# Fitting a minibinder to a Clostridium competence protein

This site on a competence protein from Clostridium poses a problem of mixed chemistry. Its helices present leucine, valine, isoleucine and methionine beside charged lysines and glutamates. A binder must cover the greasy surface while leaving those charges with water or a partner.

Target: MKKITNCMEISVEECLDKLLEESNGCKCEKCRYDMMAIALNNLKPYYVTTHLGEVITKIKNMEQQSEANIVVEVTKAIKKVHMSPKH

Starting 91-residue minibinder: SLIDVTEADLARIGREFMVPLRPVAQAMRDEEAGADPAEAEARIDRGAQRMLRVVALAKRIRSRRLERRMFRAMRRAAVRLLPDYVRRLNQ

A model of the two together, with the target as the first chain:
């Protein structure tokens, strides 16, 4: 295996896309990257090197407690970027 | 796109997850018993890729309550059939 995957990036991106559909602010690529970075820096990564690791980790991230933590950080990231004076 | 599911659909999704999970569990036991690691890893990877497709389908369930129920069932199955792997991954 030559690849490491942070499954938290996958979960954050999915959550971000869902929440942005309900948002009135900017959804451009630059803002999406900024939101992703802010959220990921406040969440613990889950690195895996195999497809089986990806399966187990994705199931873990769907646990109610883990899902809630992800939603909180993504929500905060969206608010932070949308309040940016330069955007 | 999101899907509406019946009880029969949930049962089917659960079976689709169990089908590849069992040979993955067997391949891990075979490797521990001395089977060729490369062949065991290939079997595990094939099953895991099938399981990922089922996970992707389950994430499309519109009802948040039914989605959570499906994922709890998949998690219980993984813990039951791959207890050592799940424990090690969570450390």

All structures and binding effects here, however plausible, are computed rather than measured. Mutations are always in the binder, and each design builds on the template, the best design so far.

## Binder helices 2 and 4

Problem: Would Tyr85 to Ser hurt how this binder sticks to the target?

Solution: Yes, it is predicted to hurt. On helix 4, Tyr85 rests against target Leu52 and Ile56 and hydrogen-bonds to the backbone of target Gly53. Serine keeps no stable contact, probably because it is too short. The template stays.

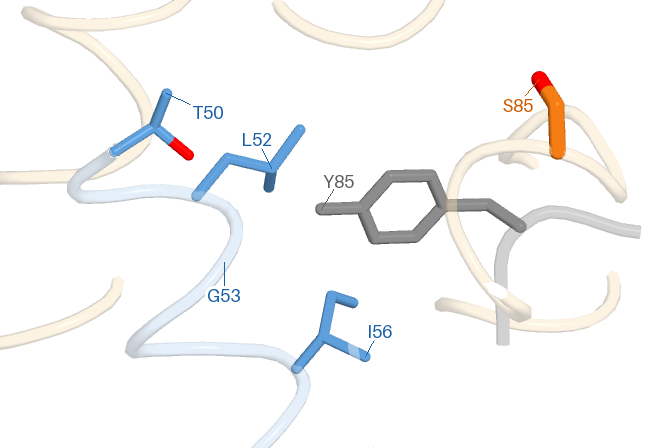
Tyr85 to Ser near target Leu52, Gly53 and Ile56, with the old side chain gray, the new one orange and target residues blue. Dashes in these pictures mark polar contacts in a single prediction; only those that persist from model to model count as bonds in the text.

Problem: How do Glu41 to Met, Met51 to Val and Tyr85 to Leu affect the thermodynamic favourability of binding?

Solution: It is predicted to fall. Leu85 keeps target Ile56 but loses target Leu52 and the hydrogen bond. On helix 2, position 41 has no lasting contact either way, and position 51 still meets target Val55. The binder also shifts. Losing tyrosine is a plausible cause, though not isolated here, and none of the mutations is kept.

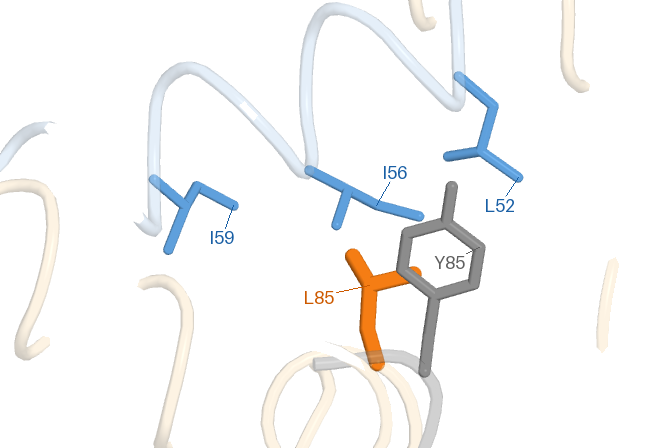
Tyr85 to Leu near target Leu52, Ile56 and Ile59, with the old binder overlaid on the new pose.

Problem: Leu52 to Ile, Val55 to Gln and Lys59 to Phe would impair recognition of the target. True?

Solution: Not true; predicted recognition improves. All three lie on helix 2. Ile52 keeps leucine's contacts with target His51, Glu54 and Val55. Where valine only leaned on target Lys58, Gln55 hydrogen-bonds to that lysine and to the backbone of target Val55. Phe59 gives up a salt bridge to target Glu14, but lies against target Glu14, Lys58 and Met62, with a backbone hydrogen bond to target Lys18. Both bonding and packing may contribute. This design becomes the template.

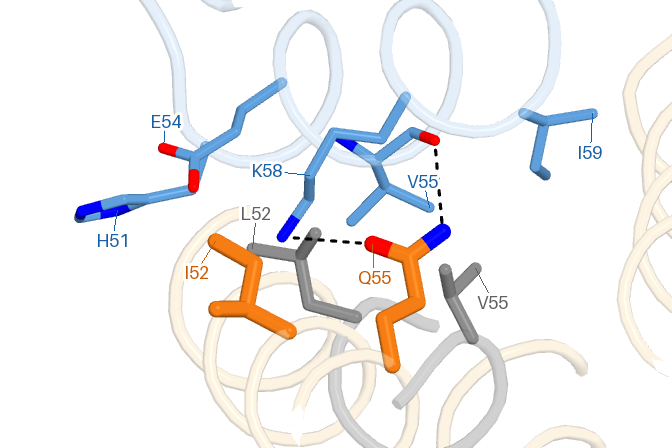
Leu52 to Ile and Val55 to Gln beside target His51, Glu54, Val55 and Lys58.

## The central helix and the charged rim

Problem: What verdict would you give Phe59 to Gln, Leu66 to Lys and Glu67 to Arg?

Solution: Unfavourable; predicted binding goes down. Gln59 loses the ring's contact with target Lys58. On helix 3, position 66 stays out of steady contact, while Arg67 pairs with target Glu67 but puts a positive charge near target Lys18, formerly its position's salt-bridge partner. Lost packing and repulsion could both matter. The template is unchanged.

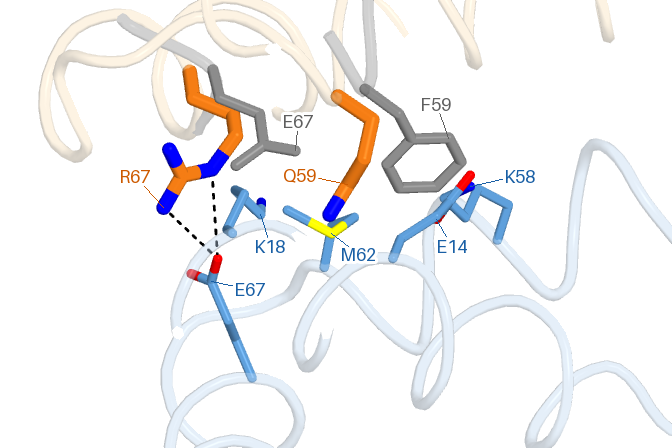
Phe59 to Gln and Glu67 to Arg among target Glu14, Lys18, Lys58, Met62 and Glu67.

Problem: Are Leu2 to Ile, Met51 to Leu and Gln55 to Met expected to increase affinity?

Solution: No; a decrease is expected, so they are dropped. Ile2, in the N-terminal loop, still touches target Lys18 and Glu21, and Leu51 still touches target Val55. Met55 reaches target Ile59 but forfeits glutamine's hydrogen bonds, a possible source of the loss.

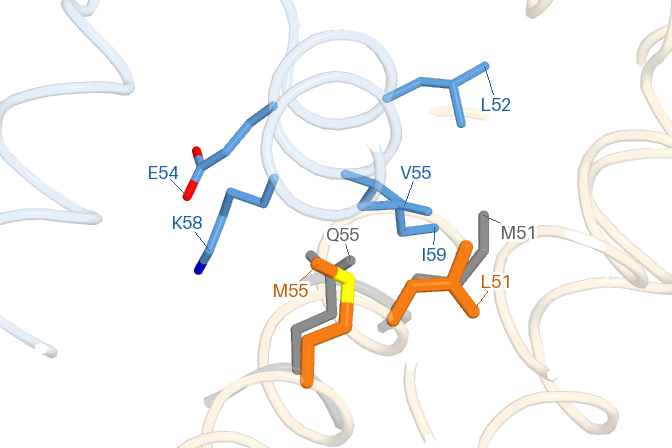
Gln55 to Met and Met51 to Leu near target Val55, Lys58 and Ile59.

Problem: Would Asp45 to Ala, Arg62 to Asp and Arg75 to Ile hurt binding?

Solution: Yes, they are predicted to hurt badly, and the binder cannot be placed reliably. In the template, which stays, Asp45 on helix 2 hydrogen-bonds to target His51, loop residue Arg62 pairs with target Glu21, and Arg75 on helix 3 pairs with target Glu63. Each mutation removes the chemistry behind one of these links, but their shares of the loss are unknown.

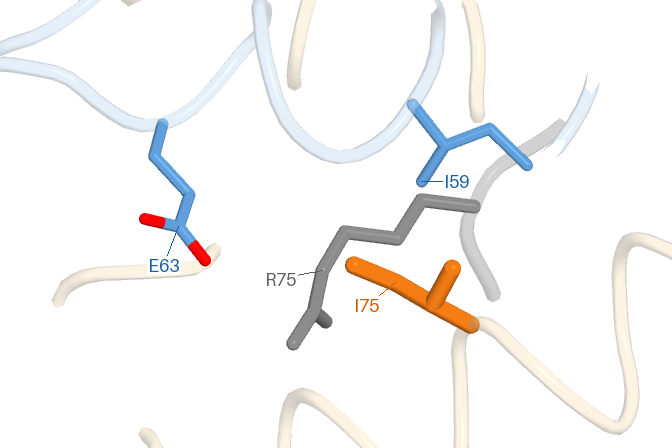
Arg75 to Ile beside target Ile59 and Glu63.

Problem: How does the favourability of binding respond to Ile52 to Leu, Gln55 to Val and Glu67 to Arg?

Solution: It drops steeply in the prediction. Leu52 keeps the same neighbours, but binder Val55 cannot make glutamine's hydrogen bonds. Arg67 again gains target Glu67 while facing the like charge of target Lys18, whose backbone hydrogen bonds with binder Phe59 and Ile61 disappear. These polar losses probably add up. The template stands.

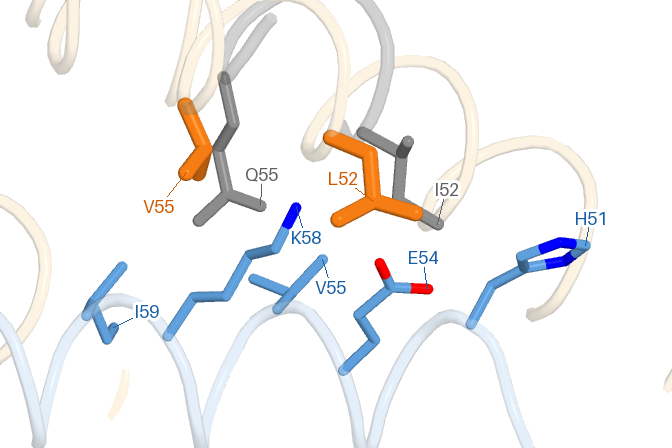
Ile52 to Leu and Gln55 to Val near target His51, Glu54, Val55 and Lys58.

Problem: Leu2 to Gln, Arg60 to Ile and Glu67 to Asp would impair recognition. True?

Solution: True; predicted recognition is severely impaired, with no trustworthy bound arrangement to explain why. In the retained template, all three positions meet target Lys18: Leu2 through packing, Arg60 glancingly from the end of helix 2, and Glu67 through a salt bridge. Disturbing them together may unsettle that edge.

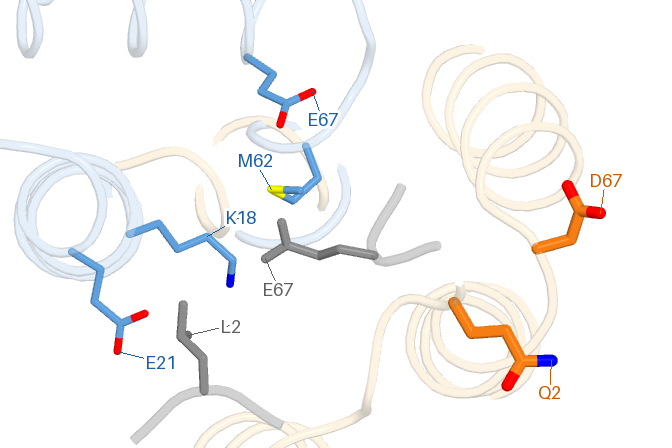
Glu67 to Asp and Leu2 to Gln, overlaid on the template's pose near target Lys18, Glu21 and Met62.

Problem: What is your verdict on Ile52 to Leu, Gln55 to Val and Phe59 to Met?

Solution: Unfavourable; modelled binding weakens and the template stays. Binder Leu52 and Met59 preserve their predecessors' contacts. Valine touches target Lys58 and Ile59 without hydrogen bonding, which again suggests that position 55 benefits from a polar tip.

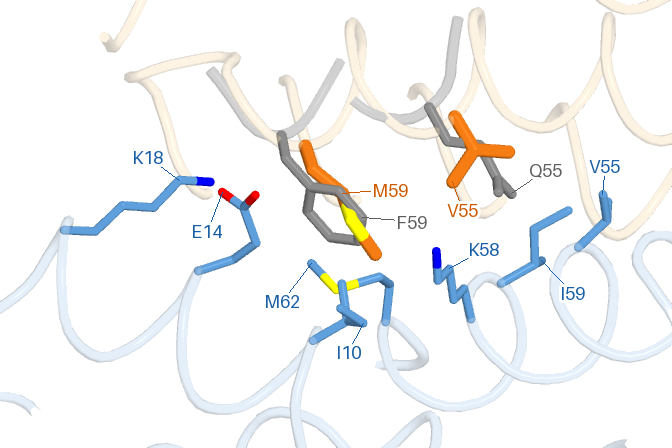
Phe59 to Met and Gln55 to Val near target Glu14, Lys58, Ile59 and Met62.

Problem: Should Gln55 to Val, Phe59 to Gln and Glu67 to Arg raise affinity?

Solution: No; a decrease is expected. Position 55 loses its hydrogen bonds, Gln59 retains only target Met62, and Arg67 exchanges target Lys18 for target Glu67. The new salt bridge apparently cannot cover the losses, and nothing carries forward.

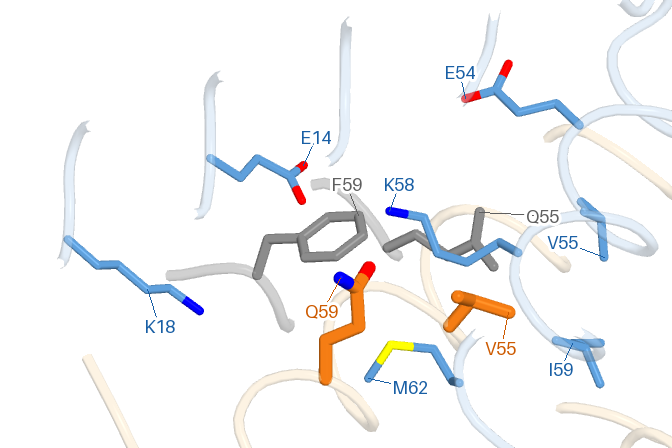
Gln55 to Val and Phe59 to Gln near target Lys18, Val55, Lys58 and Met62.

## Binder helix 3

Problem: Would Arg64 to Ile hurt how the binder sticks?

Solution: No, no real effect is predicted. Arginine only grazes target Leu19, Glu67 and Val71, while isoleucine settles against target Lys18. This looks like an even exchange at the rim, and the template keeps Arg64.

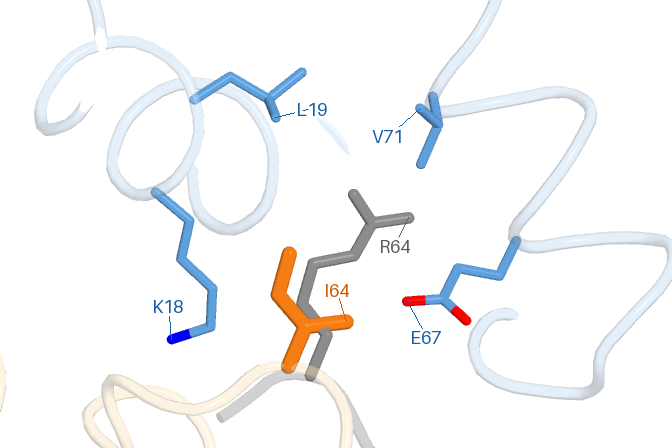
Arg64 to Ile among target Lys18, Leu19, Glu67 and Val71.

Problem: How does Phe71 to Trp affect the thermodynamic favourability of binding?

Solution: It is predicted to rise. Phenylalanine covers target Ile59 and Met62. Tryptophan keeps both and extends to target Lys58, although binder Glu67 loses touch with target Met62. The larger ring probably buries more nonpolar surface, which lysine's long carbon chain also offers. This design becomes the template.

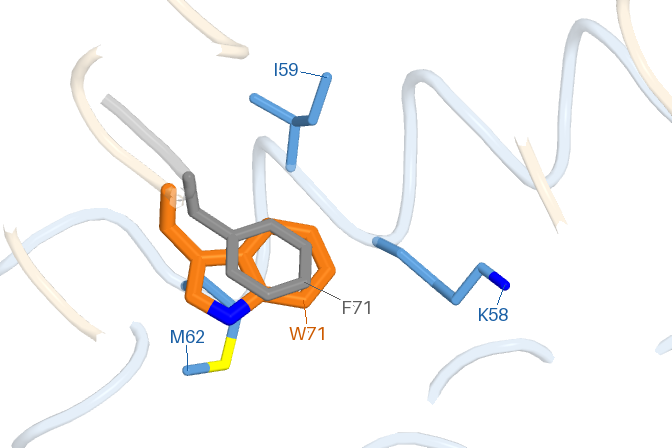
Phe71 to Trp beside target Lys58, Ile59 and Met62.

## The target helix from His51 to Ile59

Problem: Gln55 to Trp would impair recognition. True?

Solution: True, and the predicted impairment is large. Tryptophan contacts target Val55, Lys58 and Ile59 but loses glutamine's hydrogen bonds. Binder Phe17 and Val24 also come away from target Val55 and Leu52 respectively, suggesting that the bulk disturbs nearby packing. Gln55 stays.

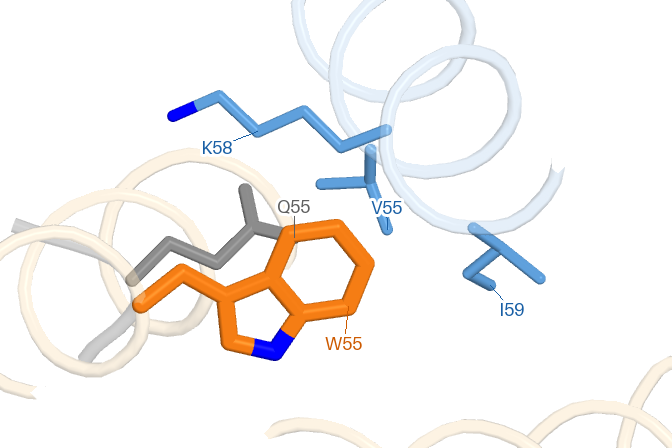
Gln55 to Trp beside target Val55, Lys58 and Ile59.

Problem: What verdict would you give Ala48 to Leu?

Solution: Strongly unfavourable; predicted binding falls sharply. Ala48, on helix 2, nestles against target His51 and Leu52. The leucine design yields no dependable complex, so crowding is an inference: there may be room for little more than a methyl group. Alanine is retained.

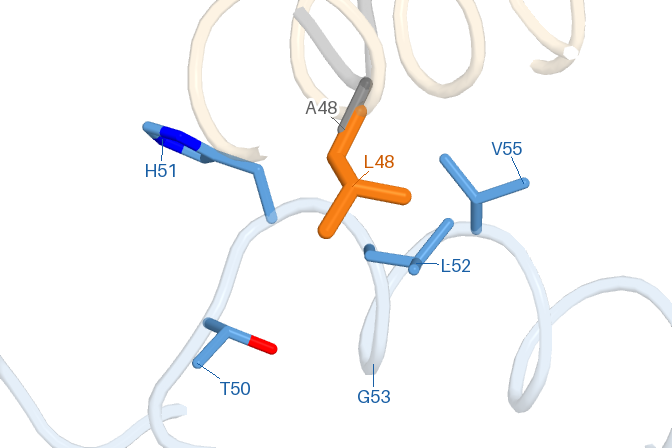
Ala48 to Leu, overlaid on the template's pose near target His51 and Leu52.

Problem: Is Met28 to Glu expected to increase affinity?

Solution: No; a large decrease is expected. Met28, on helix 1, merely brushes target Leu52, and glutamate makes no lasting contact. That difference alone hardly explains the result, but the binder shifts, losing the hydrogen bonds from Gln55 to target Lys58 and from Phe59 to target Lys18. A charge beside the hydrophobic patch may disrupt its seating. Met28 stays.

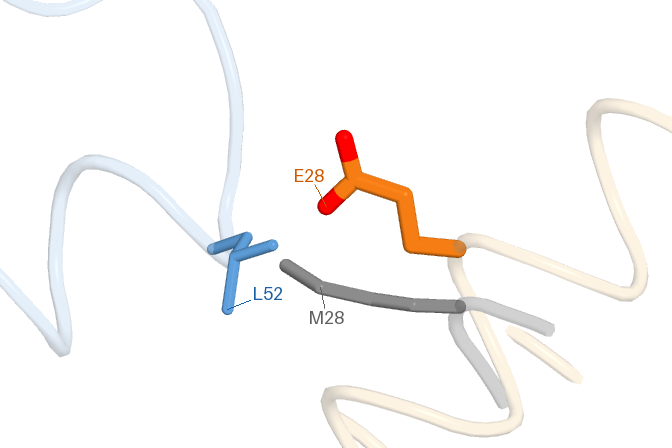
Met28 to Glu near target Leu52, with the old binder overlaid on the new pose.

Problem: Would Gln55 to Glu hurt binding?

Solution: No, predicted binding is about the same. Glutamate still lies against target Val55 and Lys58, and a salt bridge to that lysine replaces glutamine's hydrogen bonds. One polar interaction seems to compensate for the other. The template keeps glutamine.

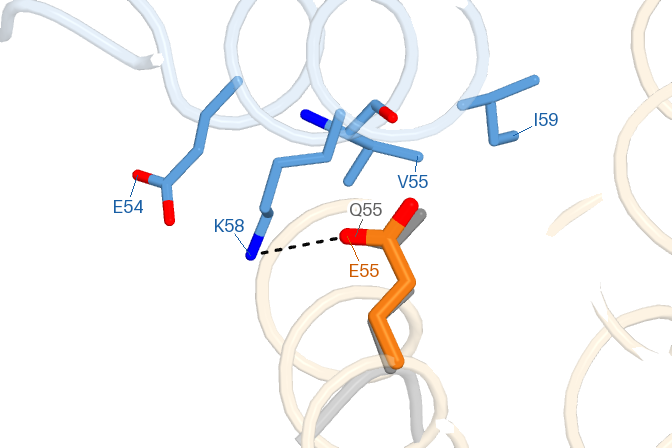
Gln55 to Glu beside target Glu54, Val55, Lys58 and Ile59.

## The whole interface

The best design carries Leu52 to Ile, Val55 to Gln, Lys59 to Phe and Phe71 to Trp. Its interface is confidently modelled, and it is predicted to bind far better than the start.

Final sequence: SLIDVTEADLARIGREFMVPLRPVAQAMRDEEAGADPAEAEARIDRGAQRMIRVQALAFRIRSRRLERRMWRAMRRAAVRLLPDYVRRLNQ

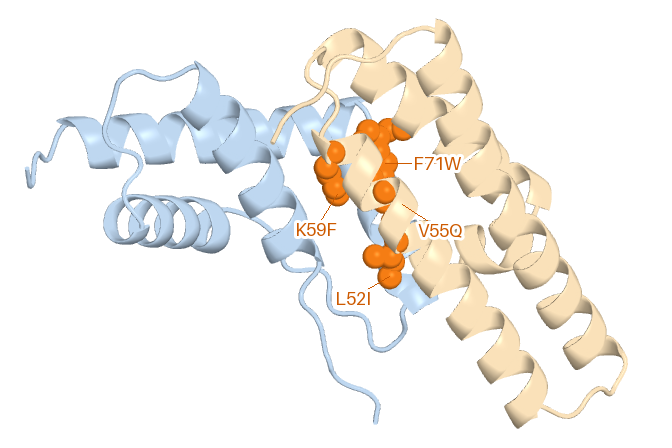
The final complex, with the target pale blue, the binder pale orange and side chains that differ from the start as orange spheres.

The predictions favour aromatic cover over the target's hydrophobic stripe: binder Tyr85 on target Leu52 and Ile56, and binder Trp71 across target Lys58, Ile59 and Met62. Binder Phe59 and Ile52 fit alongside, though neither is tested alone. Binder position 55 does best with a polar partner for target Lys58, either glutamine or glutamate, and position 48 with a small alanine.

At the rim, the predictions favour keeping binder Asp45, Arg62, Glu67 and Arg75 opposite target His51, Glu21, Lys18 and Glu63 respectively, on evidence from combined mutations only. They argue against bulk at binder position 48, hydrophobic side chains at 55, a negative charge at 28, and shrinking Tyr85.